Interviewer: The target is an M48 family metallopeptidase: MMTAKEFKEEVMFLAQDIGVEPKEIQIRKMKRKWGSCSSKGRLTFATALLEKPKDFRLKAVLHELLHLKYPNHGRMFRTMLNNYLEKNLSADKR

The starting nanobody, numbered sequentially along its chain, is: QVQLVETGGGLVQPGGSLRLSCTASGFTFRDYWMNWVRQAPGKGLEWLSSIMPYSSLGLYADSVKGRFTISRDNAKNTLYLQMNSLQPDDTAVYFCAKEDADSFDEEYDYWGQGTQVTVSS

The predicted pose of the binder on its target:
């Protein structure tokens, strides 16, 4: 099980890799969502996400981080999500 | 009307294999993330695997990584789960599920009736 500290460190590592800068990262209970990104650049993640498999967490974190650059789910958002997921799915390759 | 129909379940001995299929209709299949989830007796839903739109790239829960392979055939609107090295604790009802294109929610938009997989000697 991942700690909140470890999770936030992972979020910041991925943010640096993408080239975005979250204004704030919160972890709290959320209804019906795994995460959100405010218009001000604040990211909120569901506490339950820390208990999910690594691949599931990676998708959720990248999804919210990419909204800092791409506000909708258009072609660029989808392309970048695919690219960063592929890059990060195997820590063994690195 | 969105419809997802899972097939391919059955009774199998430990160490055996099964291939599940999910036939989809009522939406543009290739545009959506698709998922396999399962529910073991007396337990909640467990996410197993997701597959990207327009791609063969799969995501996996640690418990099935290396044993299960997700794939899709966009020409046939069909999602697959190849399950190898099955164990008794893989016994569950298996569902395919469609994600909402506009949000990443805890709840899937649609999912099927499920197919029973039983792993027993």
């Amino acid at each position: 099980m991942m700690t909140a500290k470890e999770f936030k460190e992972e979020v910041m590592f991925l943010a640096q890799d993408i080239g975005v800068e979250p204004k704030e990262i919160q972890i709290r209970k959320m209804k019906r969502k795994w995460g959100s990104c405010s218009s001000k650049g604040r990211l909120t993640f569901a506490t339950a996400l820390l208990e999910k498999p690594k691949d599931f967490r990676l998708k959720a974190v990248l999804h919210e981080l990419l909204h800092l650059k791409y506000p909708n789910h258009g072609r660029m958002f989808r392309t970048m999500l695919n690219n960063y997921l592929e890059k990060n799915l195997s820590a063994d390759k690195r | 009307q969105v419809q997802l129909v899972e097939t391919g379940g059955g009774l199998v001995q430990p160490g055996g294999s099964l291939r599940l299929s999910c036939t989809a209709s009522g939406f543009t299949f290739r545009d959506y993330w698709m998922n396999w989830v399962r529910q073991a007796p007396g337990k909640g839903l467990e996410w197993l695997s997701s597959i990207m739109p327009y791609s063969s790239l799969g995501l996996y829960a640690d418990s099935v990584k290396g044993r299960f392979t997700i794939s899709r055939d966009n020409a046939k609107n069909t999602l697959y789960l190849q399950m190898n090295s099955l164990q008794p604790d893989d016994t569950a009802v298996y569902f395919c599920a469609k994600e909402d294109a506009d949000s990443f929610d805890e709840e899937y938009d649609y999912w099927g009736q499920g197919t029973q997989v039983t792993v027993s000697s």

Designer: The structures and binding effects are all computed rather than measured, so they may be mistaken.

Interviewer: Would W33S hurt how this binder sticks to the target?

Designer: No, likely no real effect is the prediction. Trp33 in CDR1 rests against target Lys59 and Leu85, while serine only grazes Lys59. New contacts elsewhere, including binder Asp31 and Tyr54 with target Arg78, may compensate. The starting design remains the template, the one we build on.

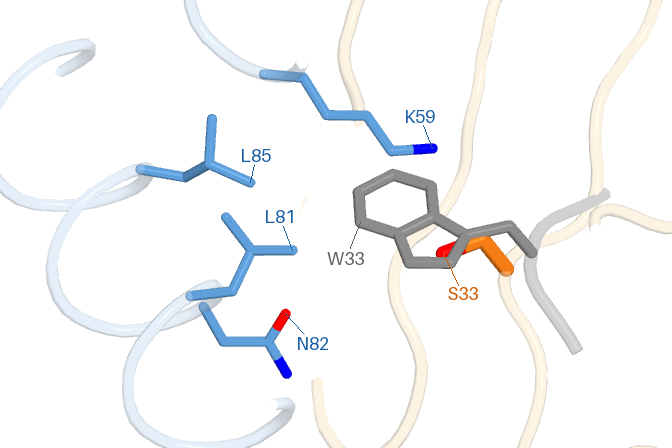
W33S beside target Lys59 and Leu85, with the old side chain gray, the new one orange and target residues blue. Here and below, any dashes link polar atoms that lie close in one sampled model; the description keeps to bonds found in a majority of the models.

Interviewer: Is the L57F, D105N mutant a stronger or weaker binder than the template?

Designer: Stronger, as modelled, and it becomes the template. In CDR2, Phe57 keeps target Glu86 and Leu89 but leaves Leu85. In CDR3, Asn105 sheds a negative charge and retains the backbone hydrogen bond to target Trp34. Binder Met52 also reaches target Glu86. Either substitution could be responsible.

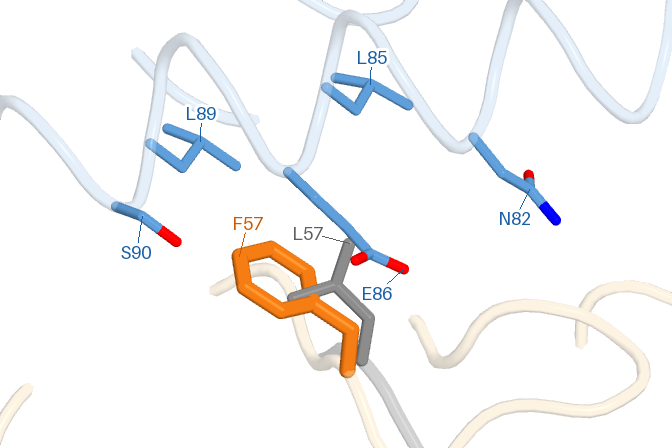
L57F near target Leu85, Glu86 and Leu89.

Interviewer: Briefly: D31N with L59I, and binding?

Designer: They are predicted to impair it. Binder residue 31 loses a marginal contact with target Arg78, while Ile59 keeps leucine's partners and adds target Leu85. Farther away, CDR3 loses backbone hydrogen bonds to target Arg32 and Trp34. That may be the cost, though the local contacts don't explain it.

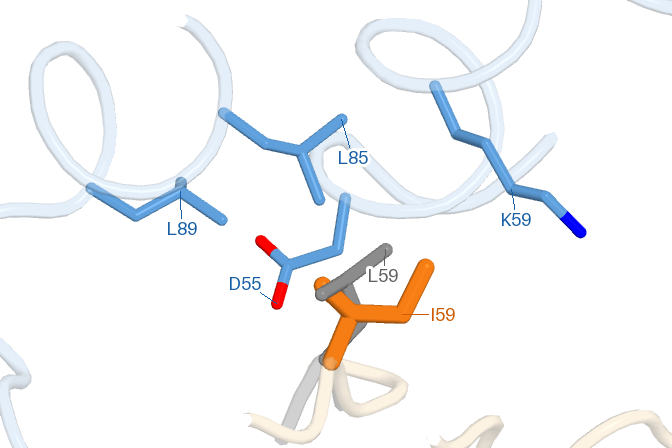
L59I among target Asp55, Lys59, Leu85 and Leu89.

Interviewer: Do S55K and L59K make this binder stickier?

Designer: No, far less sticky by prediction, with no reliable binding arrangement. In the template, Ser55 skims target Glu86, and Leu59 lies against target Asp55, Lys59 and Leu89. Replacing that leucine with a positive charge beside the target's lysine could be costly, but S55K may contribute.

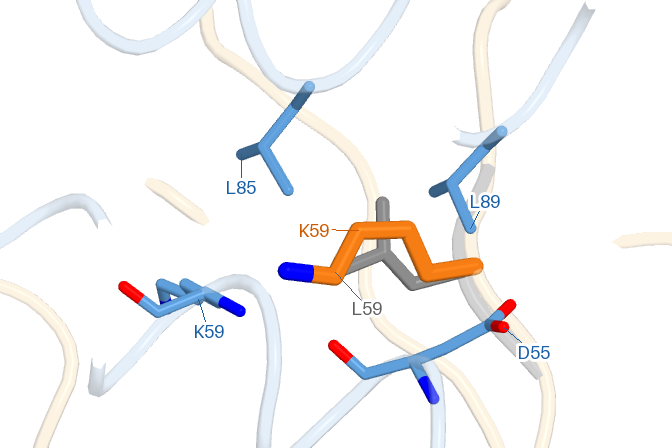
L59K laid onto the template's pose, near target Asp55, Lys59 and Leu89.

Interviewer: How would you rate L59T for binding?

Designer: Most likely harmful, the predictions say. Binder Thr59 still meets target Asp55 but loses Lys59 and Leu89. Leucine probably suits this spot because it is long and nonpolar enough to cover both the target's leucine and the hydrocarbon stem of its lysine.

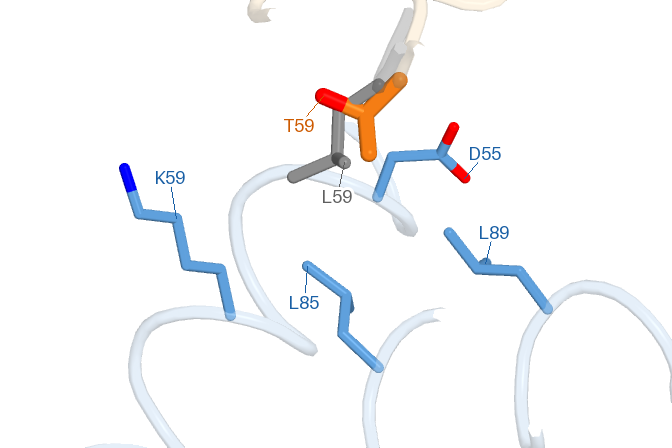
L59T with target Asp55, Lys59 and Leu89.

Interviewer: Would M52F with E107Y hurt binding?

Designer: Yes, they're predicted to hurt badly. Binder Phe52 keeps target Asn82 and Leu85 but loses Glu86. Binder Tyr107 trades glutamate's salt bridge with target Arg32 for simple packing, and neighbouring Glu106 loses its hold on that arginine, backbone hydrogen bond included. Disruption around Arg32 is a plausible cause, as is the rigid ring at binder position 52.

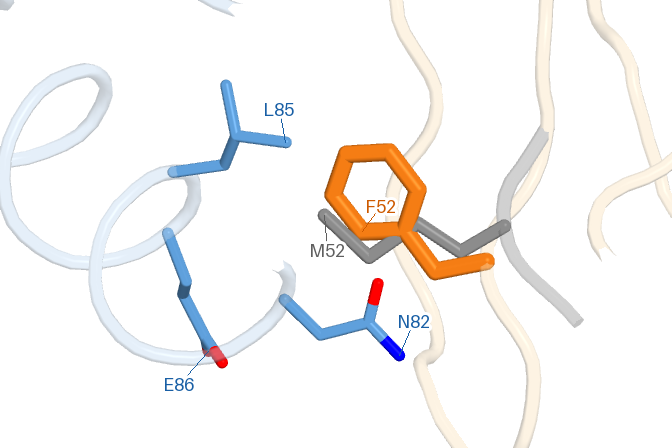
M52F beside target Asn82, Leu85 and Glu86.

Interviewer: Is the F57R, F104W mutant stronger or weaker than the template?

Designer: Weaker, as computed. Binder Arg57 keeps the old contacts and hydrogen-bonds to target Ser90. In CDR3, Trp104 gains hydrogen bonds to target His63 and Glu64 but gives up Phe56 and Lys59. New polar bonds must pay for displacing water, so they may not offset the lost packing.

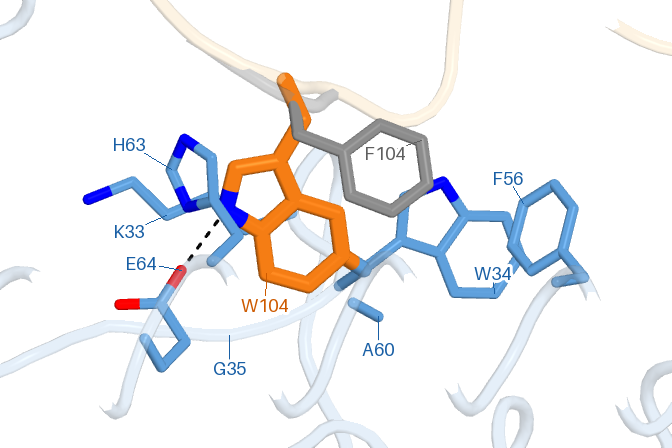
F104W among target Trp34, Phe56, His63 and Glu64.

Interviewer: Briefly, what do F57N and L59H do to binding?

Designer: They severely impair it in the prediction, which yields no trustworthy complex. Binder Phe57 and Leu59 both cover target Leu89, so making both more polar plausibly strips away a hydrophobic patch facing that helix.

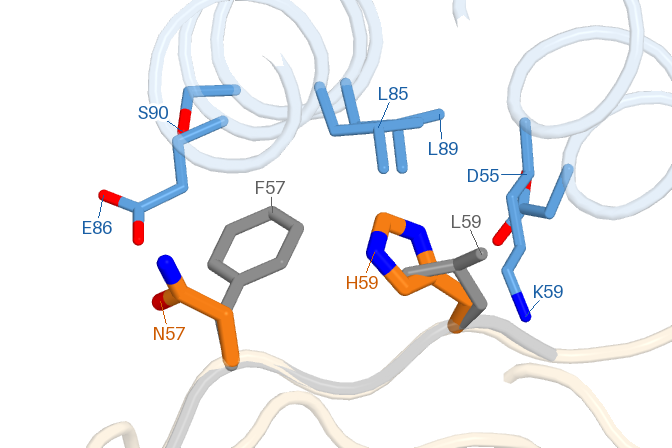
L59H and F57N laid onto the template's pose, near target Lys59, Glu86 and Leu89.

Interviewer: Does D102E make the binder stickier?

Designer: No, it's expected to be about equally sticky. Binder residue 102 hydrogen-bonds to target His73 through its backbone either way, so a longer acidic side chain seems to add nothing. The template keeps aspartate.

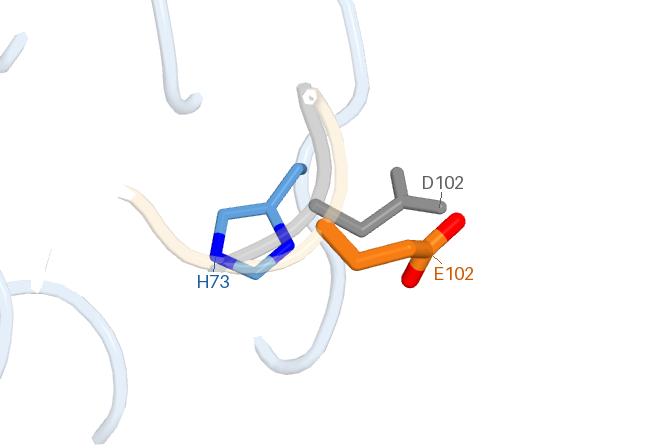
D102E beside target His73.

Interviewer: Rate W33L with S103E as a modification.

Designer: Most likely very harmful, with no dependable placement predicted on the target. In the template, Trp33 meets target Lys59 and Leu85, and Ser103 brushes target His73. Since serine is tolerated at binder position 33, suspicion falls on the new glutamate, but leucine could behave differently.

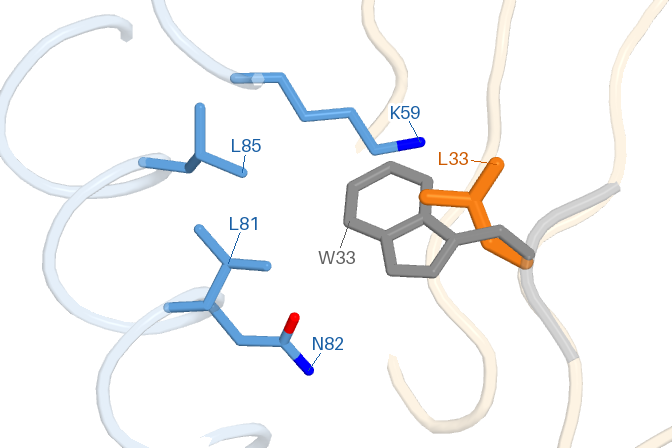
W33L laid onto the template's pose, near target Lys59 and Leu85.

Interviewer: Would F104Y hurt binding?

Designer: No, no real effect is predicted. Yet the contacts shift: binder Phe104 nestles among target Trp34, Phe56, Lys59, Ala60 and His63, whereas tyrosine lies against His67 and His73. Binder Asn105 also loses its bond to Trp34. The alternative placement may compensate, and the template keeps phenylalanine.

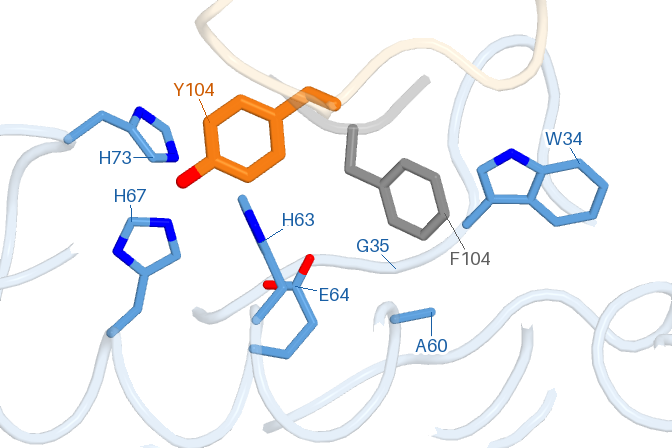
F104Y with target Trp34, His63, His67 and His73.

Interviewer: Is the E106M mutant a stronger or weaker binder?

Designer: Stronger by prediction, so Met106 joins the template. Binder Glu106 touches target Arg32 and Trp34, with a backbone-to-backbone hydrogen bond to Arg32. Methionine preserves these and extends to Met30, Lys31 and Lys33 in the same target loop, while binder Ser55 gains a bond to target Glu86. Despite its positive charges, this loop seems to favor a flexible nonpolar partner.

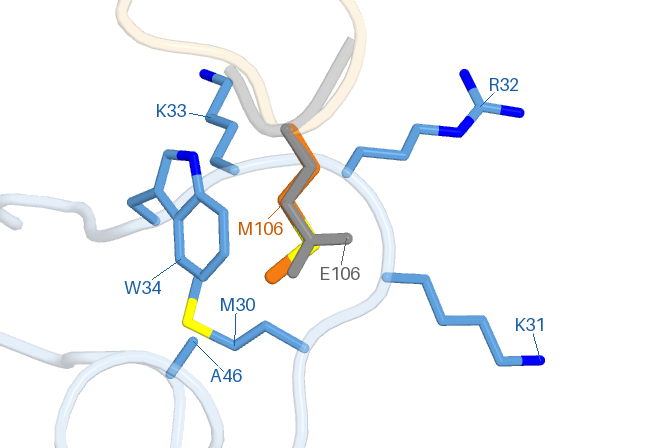
E106M along target Met30, Lys31, Arg32, Lys33 and Trp34.

Interviewer: Briefly: F57V and binding?

Designer: No predicted effect, so Phe57 stays. The smaller valine keeps target Glu86 and loses Leu89. That contact appears dispensable, perhaps because binder Leu59 also covers Leu89.

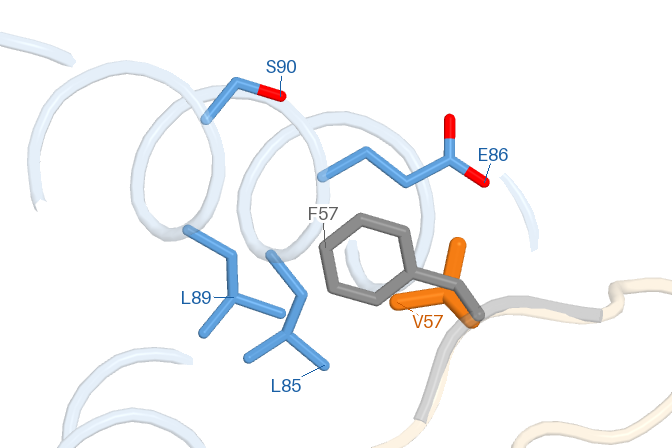
F57V near target Glu86 and Leu89.

Interviewer: Do F29L and D102E make the binder stickier?

Designer: Yes, stickier as modelled, and both enter the template. Binder residue 29 has no lasting contact with the target before or after, and Glu102 keeps the backbone bond to target His73. Binder Pro53 and Tyr54 now lean on target Arg78, while Ser55 loses its bond to target Glu86. D102E alone looks neutral, so Leu29 may act indirectly by adjusting the neighbouring loops.

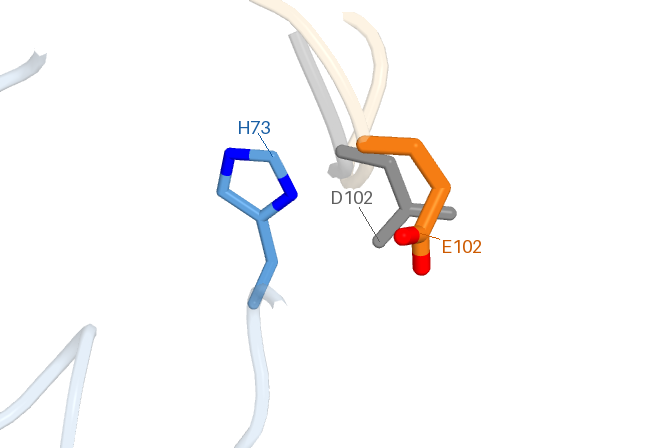
D102E next to target His73.

Interviewer: How do you rate W33D with M106L?

Designer: Most likely neutral for predicted binding, so neither is kept. Binder Asp33 exchanges packing on target Lys59, Leu81 and Leu85 for salt bridges with Lys59 and Arg78. Binder Leu106 holds target Arg32, Lys33 and Trp34 but loses Met30 and Lys31. Both may be tolerated, or their effects may cancel.

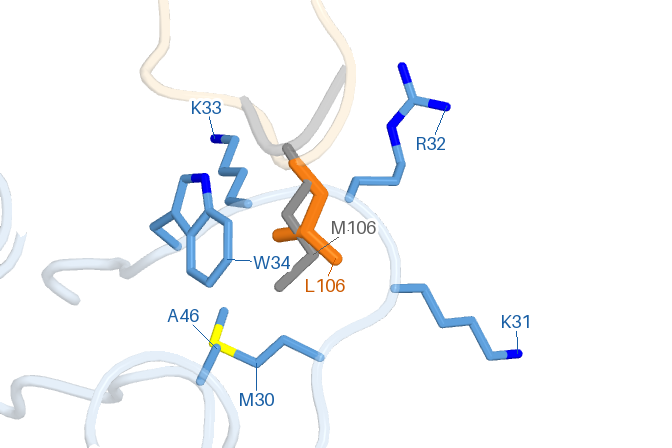
M106L along target Met30 through Trp34.

Interviewer: Would M52P with N105S hurt binding?

Designer: No, little change is expected, and the template stands. Binder Met52 lies against target Asn82, Leu85 and Glu86, while proline hardly reaches Asn82. Binder Ser55 and Phe57 pick up contacts on that helix, perhaps filling in. Binder Ser105 keeps the bond to target Trp34 and adds one to the backbone of Arg32.

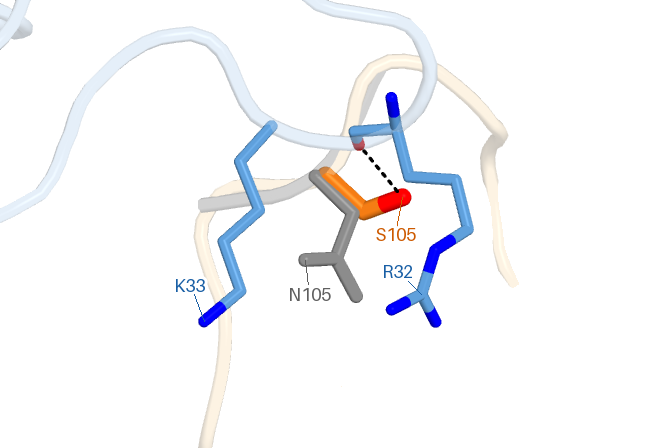
N105S beside target Arg32 and Lys33.

Interviewer: Is the F57L mutant stronger or weaker than the template?

Designer: Neither, it's predicted to be about on par, so Phe57 remains. Leucine keeps target Glu86 and Leu89 and regains Leu85, while binder Met52 shifts toward target Arg78 and Leu81. This reversal hints that D105N drives the earlier paired gain, although the surrounding sequence now differs.

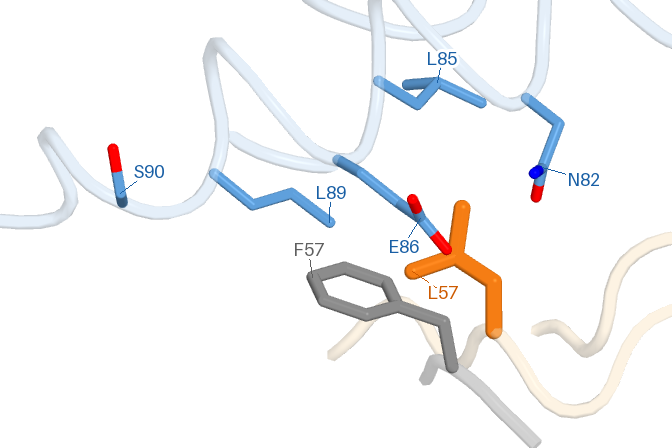
F57L near target Leu85, Glu86 and Leu89.

Interviewer: Briefly: P53Y with M106V?

Designer: They impair predicted binding. Binder Tyr53 still meets target Arg78 but loses proline's backbone hydrogen bond to target Asn82. The shorter Val106 keeps most of the target loop but misses Met30. Leucine misses it too in a neutral mutant, so that loss alone is an unconvincing explanation.

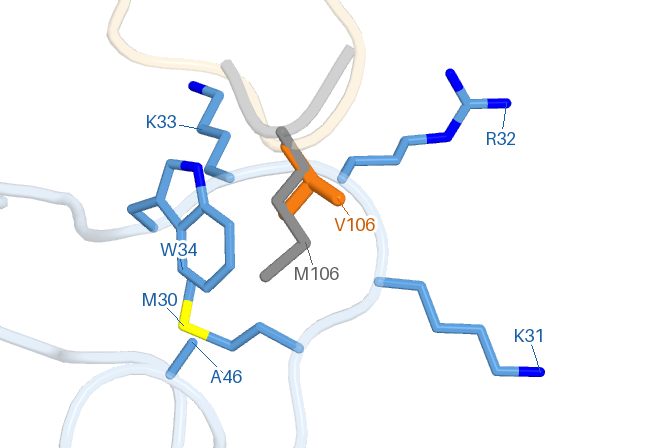
M106V along target Met30 through Trp34.

Interviewer: Does E102D make the binder stickier?

Designer: No, about equally sticky as computed, so Glu102 stays. The backbone bond to target His73 persists. With this exchange neutral in both directions, F29L is the likely source of the gain it shares with D102E.

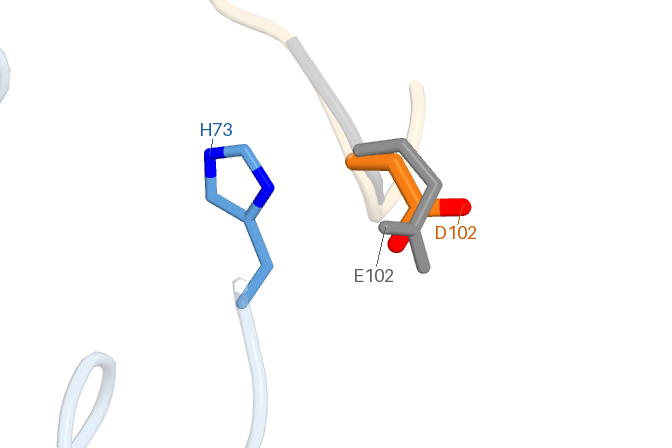
E102D beside target His73.

Interviewer: Which design comes out best overall?

Designer: The template carrying F29L, L57F, D102E, D105N and E106M. It is predicted to bind far better than the start, with a confidently modelled interface. Its sequence is: QVQLVETGGGLVQPGGSLRLSCTASGFTLRDYWMNWVRQAPGKGLEWLSSIMPYSSFGLYADSVKGRFTISRDNAKNTLYLQMNSLQPDDTAVYFCAKEDAESFNMEYDYWGQGTQVTVSS

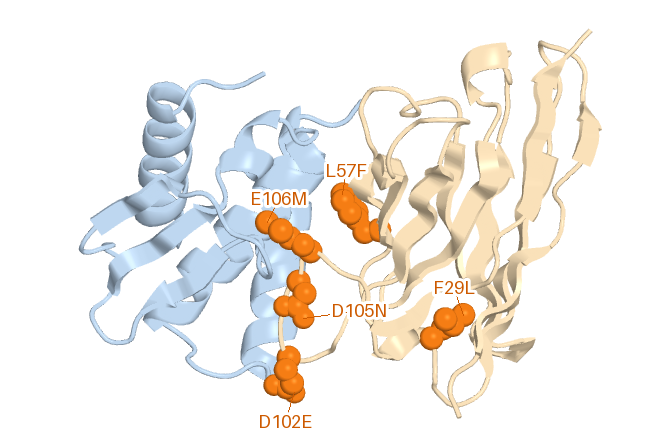
The whole final complex, with the target pale blue, the binder pale orange and side chains that differ from the start as orange spheres.

Interviewer: What does this target want from a binder?

Designer: The predictions favor nonpolar packing supported by backbone hydrogen bonds. On the binder, the clearest preferences are a long, flexible methionine at 106, along target Met30 through Trp34, and leucine at 59, against target Lys59 and Leu89. Position 104 takes phenylalanine or tyrosine. Leucine at 29 and uncharged asparagine at 105 appear helpful, on less direct evidence, while 57 accepts several hydrophobic side chains, 102 either acid, and 33 even serine.

Binder Trp47 also packs against target Pro53 and Phe56, and binder Lys65 and Glu99 form salt bridges with target Asp55 and Lys59 respectively, though no mutant tests these.

The predictions argue against polar or charged residues at binder position 59, and against changes that cost CDR3 its backbone bond to target Arg32. They also disfavor M52F with E107Y, W33L with S103E, F57R with F104W, D31N with L59I, and P53Y with M106V, without singling out either member of any pair.